# Tuning a minibinder against an excisionase family protein

The target is an excisionase family DNA-binding protein from Candidatus Magnetobacterium casensis.

Target sequence: MIKKTPPRPNAAVLSPGEACYVLGLSWNTLRPLLISGEIRHKRIGTRYIIPQQAIDDYLQSDVDRARAFAKTIIRGVK

Starting binder: SRRKKRRVYQRFGPLVTRVVRRIKRAGKVPKRTIRRILRRLRRQLMRVARRGGIPKVQARLFVKAWMDVVADYVAKIQ

This is the structural model for those sequences.
Amino acid sequence: MIKKTPPRPNAAVLSPGEACYVLGLSWNTLRPLLISGEIRHKRIGTRYIIPQQAIDDYLQSDVDRARAFAKTIIRGVK
Amino acid sequence: SRRKKRRVYQRFGPLVTRVVRRIKRAGKVPKRTIRRILRRLRRQLMRVARRGGIPKVQARLFVKAWMDVVADYVAKIQ
């Protein structure tokens, strides 16, 4: 059971619990994203090590898609 | 998930379209009135995203992306 854990300020790498906390996800939702490679990470033994930059990149791709769609909608307003 | 975000996109479009059309038809409008309209829209989009199951952190980023596009467009037409 992975518990959501607040990371230290400016942490460079996160545990699964810290990543769940930052993203607001359950482990059952985060794990497929790690395994699929959508959120890049390192595996050391049984532990997942998730760079803060991987979290930021994942969230930025969502923001980019949302912005693009919003521009499409605005472009259609007469 | 992408399915949840797609459902949210579908709901954002008509809401944003209605507000942008309202501002276009109004012509020149005081900045404080624009700010009030956009603040109300932001709150409505947040409500839709949260009811649609988007986690708070991602909802904030998603709604911000939409509101930035709307605000940029409104600034151009005013």

Every structure and binding effect described here is computed, not measured.

## Design 1: V69D

Binder Val69, on helix 3, nestles among target Arg67, Ala70, Lys71 and Ile74. Would V69D likely compromise the binder's hold?

Prediction: Yes, severely. No reliable bound arrangement emerges, probably because burying aspartate's charge in this nonpolar contact is costly. The starting binder remains the reference, the best design so far.

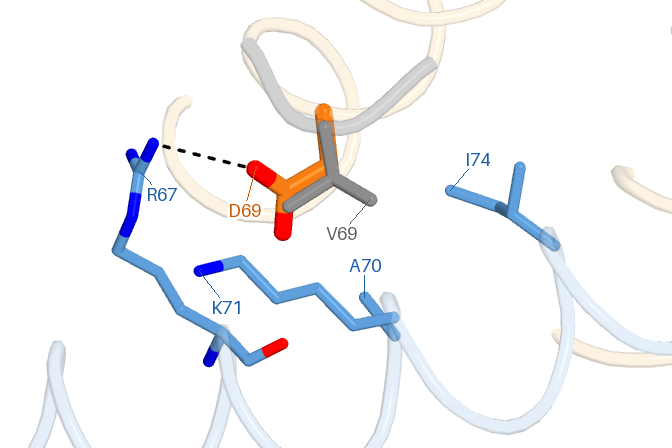
V69D, with the old side chain gray, the new one orange, and target Arg67, Ala70, Lys71 and Ile74 blue. Here and below, any dashes link polar atoms that lie close in one sampled model; the text goes by what most predictions agree on, which may be fewer bonds.

## Design 2: Y73T

One turn along, binder Tyr73 rests against target Ile74. Is the binder expected to be worse than the reference after Y73T?

Prediction: No, it binds about the same. Threonine still reaches Ile74, suggesting that this contact needs no aromatic ring. The reference keeps tyrosine.

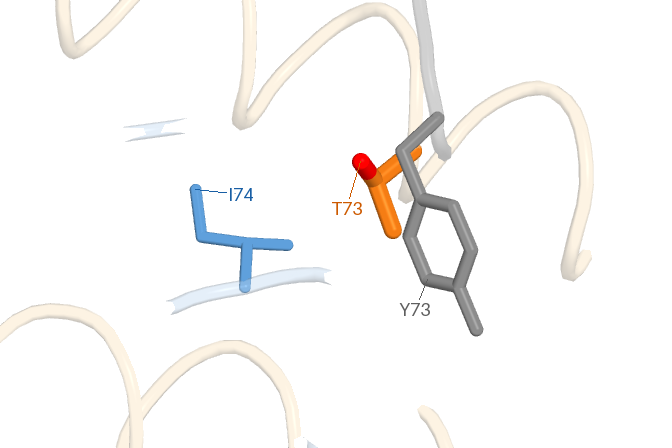
Y73T beside target Ile74.

## Design 3: L61E

Binder Leu61, on helix 3, meets target Leu59. True or false: with L61E, modelled binding falls below the reference's?

Prediction: True, it binds less well. Glutamate loses Leu59 and only grazes target Val63, while binder Phe62 shifts from target Ala66 to Asp62. A carboxylate presumably suits this greasy patch poorly. Leucine stays.

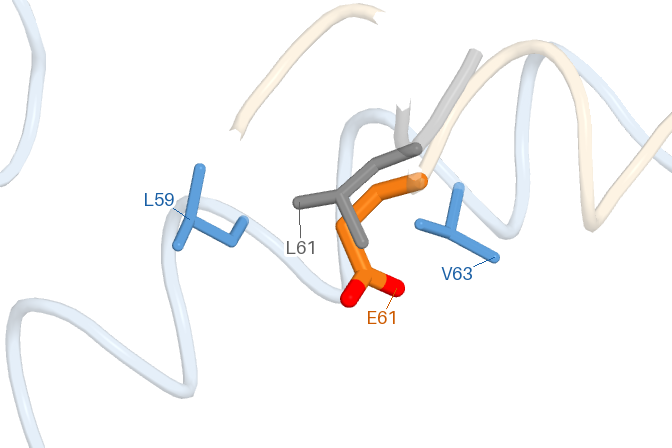
L61E with target Leu59 and Val63.

## Design 4: W66F

Binder Trp66, midway along helix 3, lies against target Phe69, Ala70 and Ile73. Can the W66F variant be expected to out-bind the reference?

Prediction: Yes, it can. Phenylalanine keeps those partners and adds target Ala66, while binder Val16 gains target Ile73 and binder Val57 gains target Leu23. The smaller ring may let the surfaces settle together. This design becomes the reference.

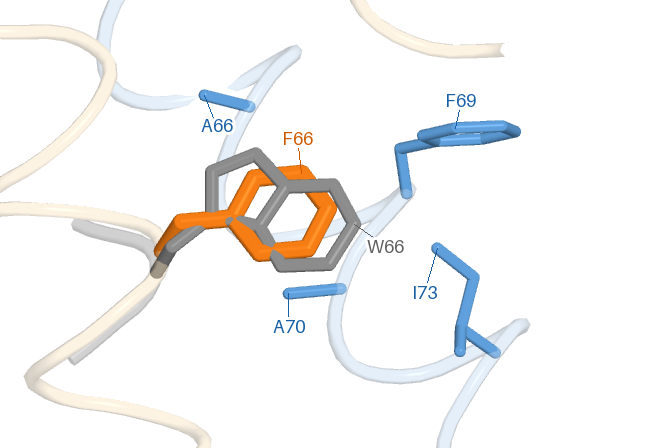
W66F among target Ala66, Phe69, Ala70 and Ile73.

## Design 5: K56R

Binder Lys56, at the start of helix 3, has no lasting target contact. Would K56R likely loosen the hold?

Prediction: Unlikely; the hold probably stays the same. Arginine preserves the charge and also finds no partner, which may explain the tie. Lysine is retained.

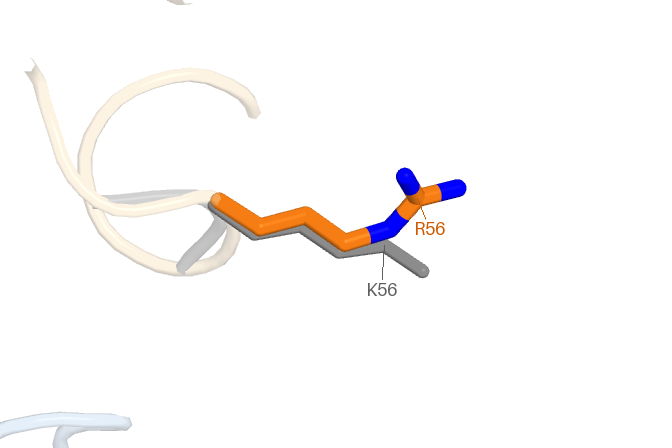
K56R, with no target residue near enough to draw.

## Design 6: V20A

On helix 1, binder Val20 touches target Val77. Does V20A make a worse predicted binder than the reference?

Prediction: No, it binds about equally. Alanine still touches Val77. Binder Lys24 gains packing and a backbone hydrogen bond with target Lys78, binder Thr17 loses Val77, and target Val63 trades binder Ala65 for Leu61. These shifts may cancel out. Valine stays.

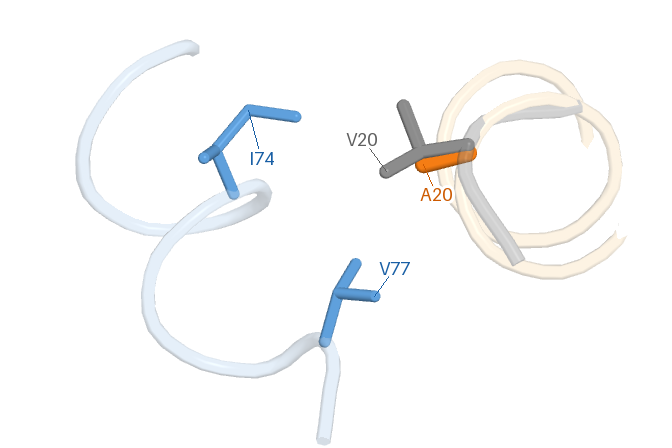
V20A near target Ile74 and Val77.

## Design 7: R51K

Binder Arg51, on helix 2, does not consistently engage the target. True or false: with R51K, computed binding no longer matches the reference's?

Prediction: False; it binds just as well. Lysine is equally unengaged, so the target probably sees little difference. The mutation is not kept.

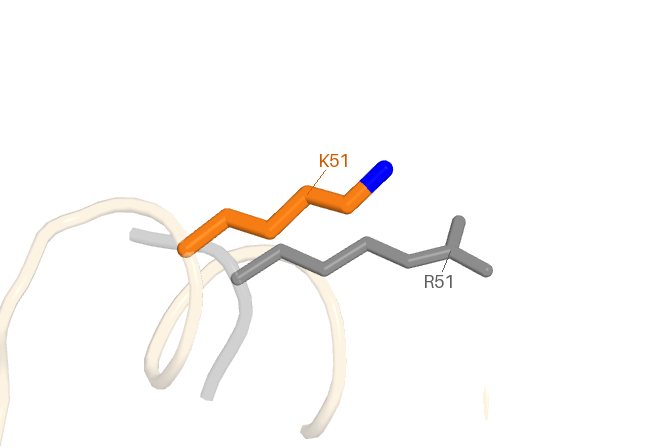
R51K, with no target residue in drawing range.

## Design 8: V57E

Early in helix 3, binder Val57 now leans on target Leu23. Can the V57E variant beat the reference's predicted binding?

Prediction: No, it falls far short. Glutamate finds no stable partner, and binder Pro55, in the preceding loop, loses target Leu25. Charge beside these leucines probably unseats a hydrophobic anchor. Valine remains.

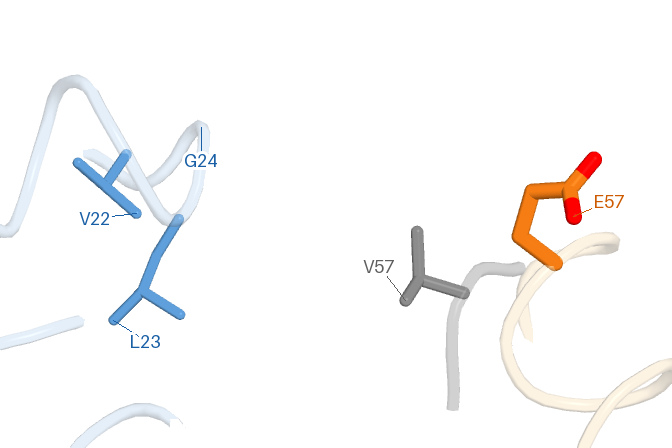
V57E beside target Val22, Leu23 and Gly24.

## Design 9: Q10K

Binder Gln10, on helix 1, only brushes target Phe69. Would Q10K likely compromise the hold?

Prediction: Unlikely; the hold would probably tighten. Lysine also just brushes Phe69, and binder Tyr9 loses target Ala66 and Phe69, so the contacts do not explain the gain. The reference now carries Q10K/W66F.

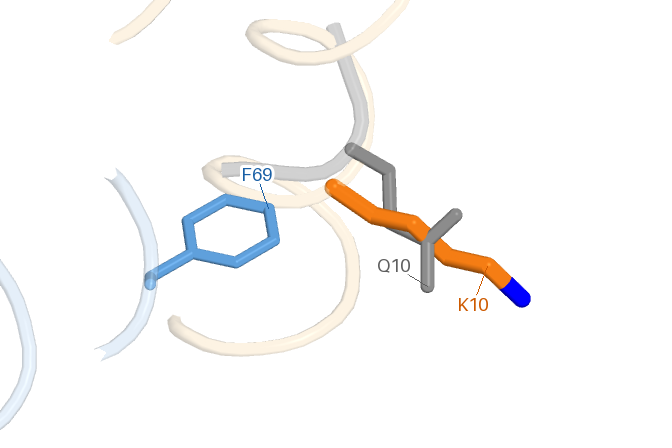
Q10K near target Phe69.

## Design 10: K5M

Binder Lys5, on helix 1, hydrogen-bonds to target Tyr58 and forms a salt bridge with Asp62. Is the modelled binder worse than the reference after K5M?

Prediction: Yes, it binds worse. Methionine loses both interactions, having no charged amino group. Binder Tyr9 gains target Phe69 and Ile73, and binder Phe62 also reaches Phe69, but that packing apparently cannot compensate. Lysine stays.

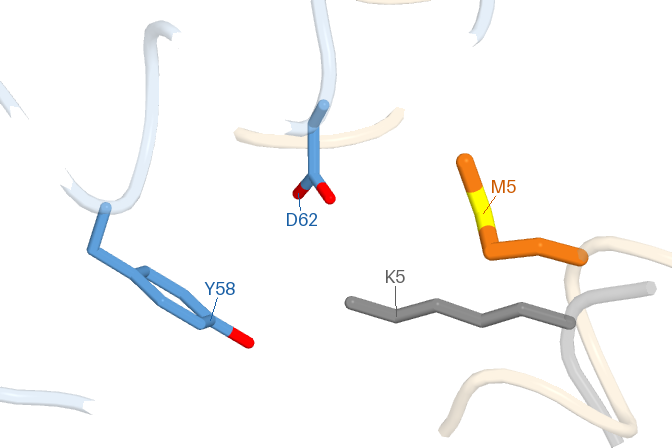
K5M with target Tyr58 and Asp62.

## Design 11: F66W

In the current reference, binder Phe66 contacts target Phe69, Ala70 and Ile73. True or false: with F66W, predicted binding drops below the reference's?

Prediction: True, it binds less well. Tryptophan keeps those partners and binder Tyr9 regains target Ala66 and Phe69, but binder Val16 loses target Ile73 and binder Ala65 loses target Val63. The Val16 contact follows phenylalanine in both directions, suggesting that the larger ring props the surfaces apart. Phenylalanine is retained.

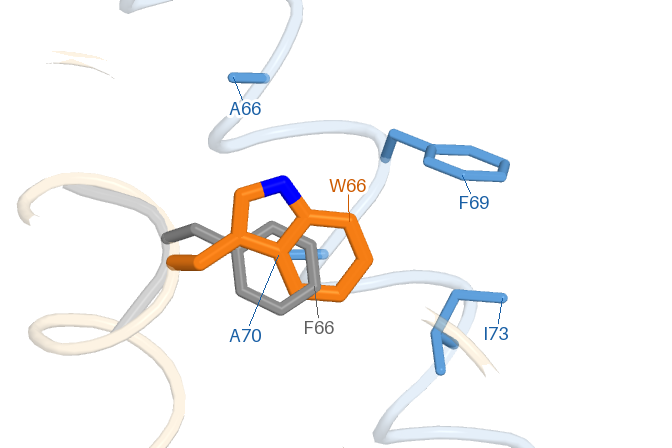
F66W among target Ala66, Phe69, Ala70 and Ile73.

## Design 12: V69A

Binder Val69 now sits against target Arg67, Ala70 and Lys71. Can the V69A variant be expected to out-bind the reference?

Prediction: No, it falls short. Alanine merely skims target Ala70, Lys71 and Ile74, and binder Ala65 loses target Val63, although binder Lys5 and Tyr9 gain packing. Together with V69D, this suggests that the site needs both bulk and nonpolar character. Valine stays.

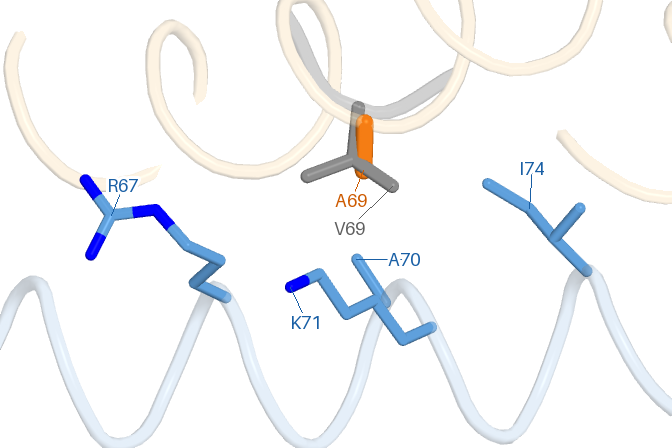
V69A with target Arg67, Ala70, Lys71 and Ile74.

## Design 13: R2N

Binder Arg2, at the start of helix 1, forms a salt bridge with target Glu38 but lies near the like-charged target Arg65. Would R2N likely weaken the hold?

Prediction: Unlikely; the hold probably changes little. Asparagine gives up the bridge and just grazes Arg65. Losing an attraction and a repulsion together may balance out. Arginine remains.

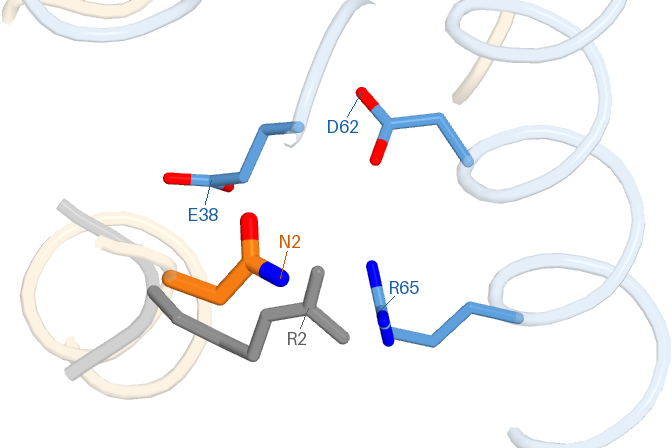
R2N near target Glu38, Asp62 and Arg65.

## Design 14: F62I

Binder Phe62, on helix 3, covers target Ala66. Is the binder expected to be worse than the reference after F62I?

Prediction: No, it binds better. Isoleucine touches both target Ala66 and Asp62. Binder Lys5 adds packing against Asp62, and binder Tyr9 recovers target Ala66 and Phe69. The compact, branched side chain may fit more snugly than the ring. F62I joins the reference.

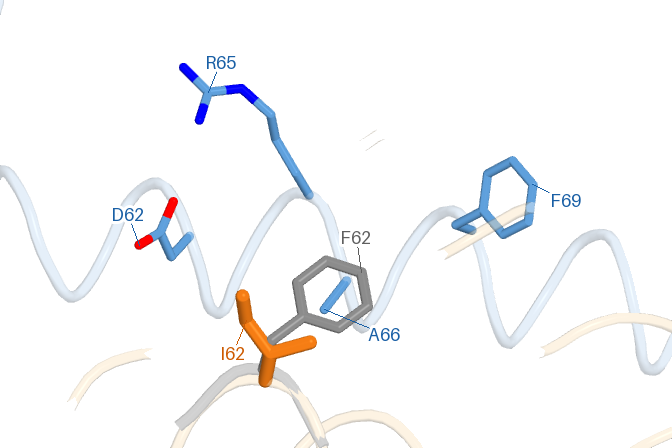
F62I among target Asp62, Arg65, Ala66 and Phe69.

## Design 15: A65K

Binder Ala65, on helix 3, abuts target Val63. True or false: with A65K, computed binding is no longer as good as the reference's?

Prediction: True, it binds less well. Lysine keeps Val63 and adds target Ala66 and Arg67, while binder Gln58 loses target Tyr58. Despite touching more, a long, positive side chain probably crowds this spot and may repel Arg67. Alanine stays.

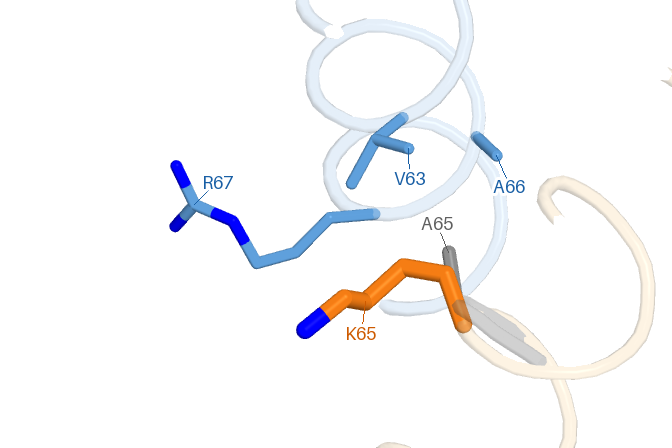
A65K with target Val63, Ala66 and Arg67.

## Design 16: K24A

Binder Lys24, late in helix 1, lightly brushes target Val77 and Lys78. Can the K24A variant surpass the reference's predicted binding?

Prediction: No, it ties. Alanine makes no persistent contact, suggesting that lysine's glancing touch contributes little. The reference is unchanged.

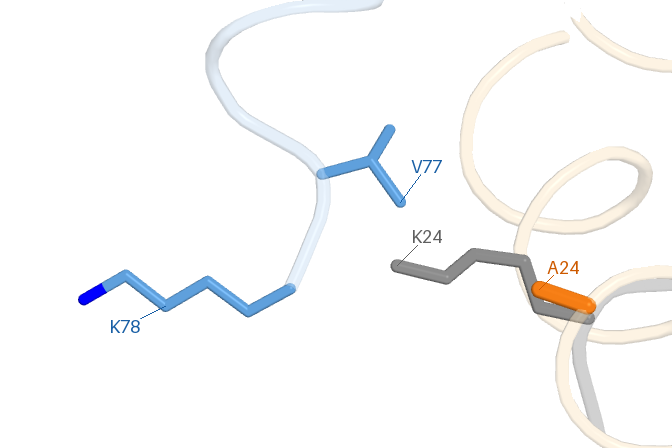
K24A near target Val77 and Lys78.

## What this target wants

The best design carries Q10K/F62I/W66F and is predicted to bind far better than the start, with a confidently modelled interface.

Final binder: SRRKKRRVYKRFGPLVTRVVRRIKRAGKVPKRTIRRILRRLRRQLMRVARRGGIPKVQARLIVKAFMDVVADYVAKIQ

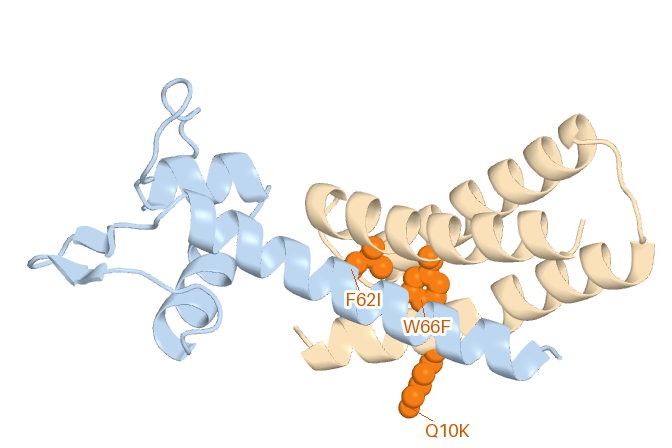
The final complex, with the target pale blue, the binder pale orange and the Q10K/F62I/W66F side chains as orange spheres.

The predictions favor a closely fitted nonpolar face on binder helix 3: Val57 against target Leu23, Leu61 against Leu59, Ile62 against Ala66, Ala65 against Val63, Phe66 against Phe69 and Ile73, and Val69 against Ala70 and its neighbours. Size matters in both directions: isoleucine is preferred to phenylalanine at binder position 62 and phenylalanine to tryptophan at 66, yet alanine appears too small at 69.

On binder helix 1, they favor Lys5, paired with target Tyr58 and Asp62, and Lys10, for reasons that remain unclear. Binder positions 2, 20, 24, 51, 56 and 73 tolerate the one substitution tried at each. The changes to avoid, by these predictions, are removing Lys5's charged tip and putting charge into the nonpolar face, above all a carboxylate at position 57 or 69.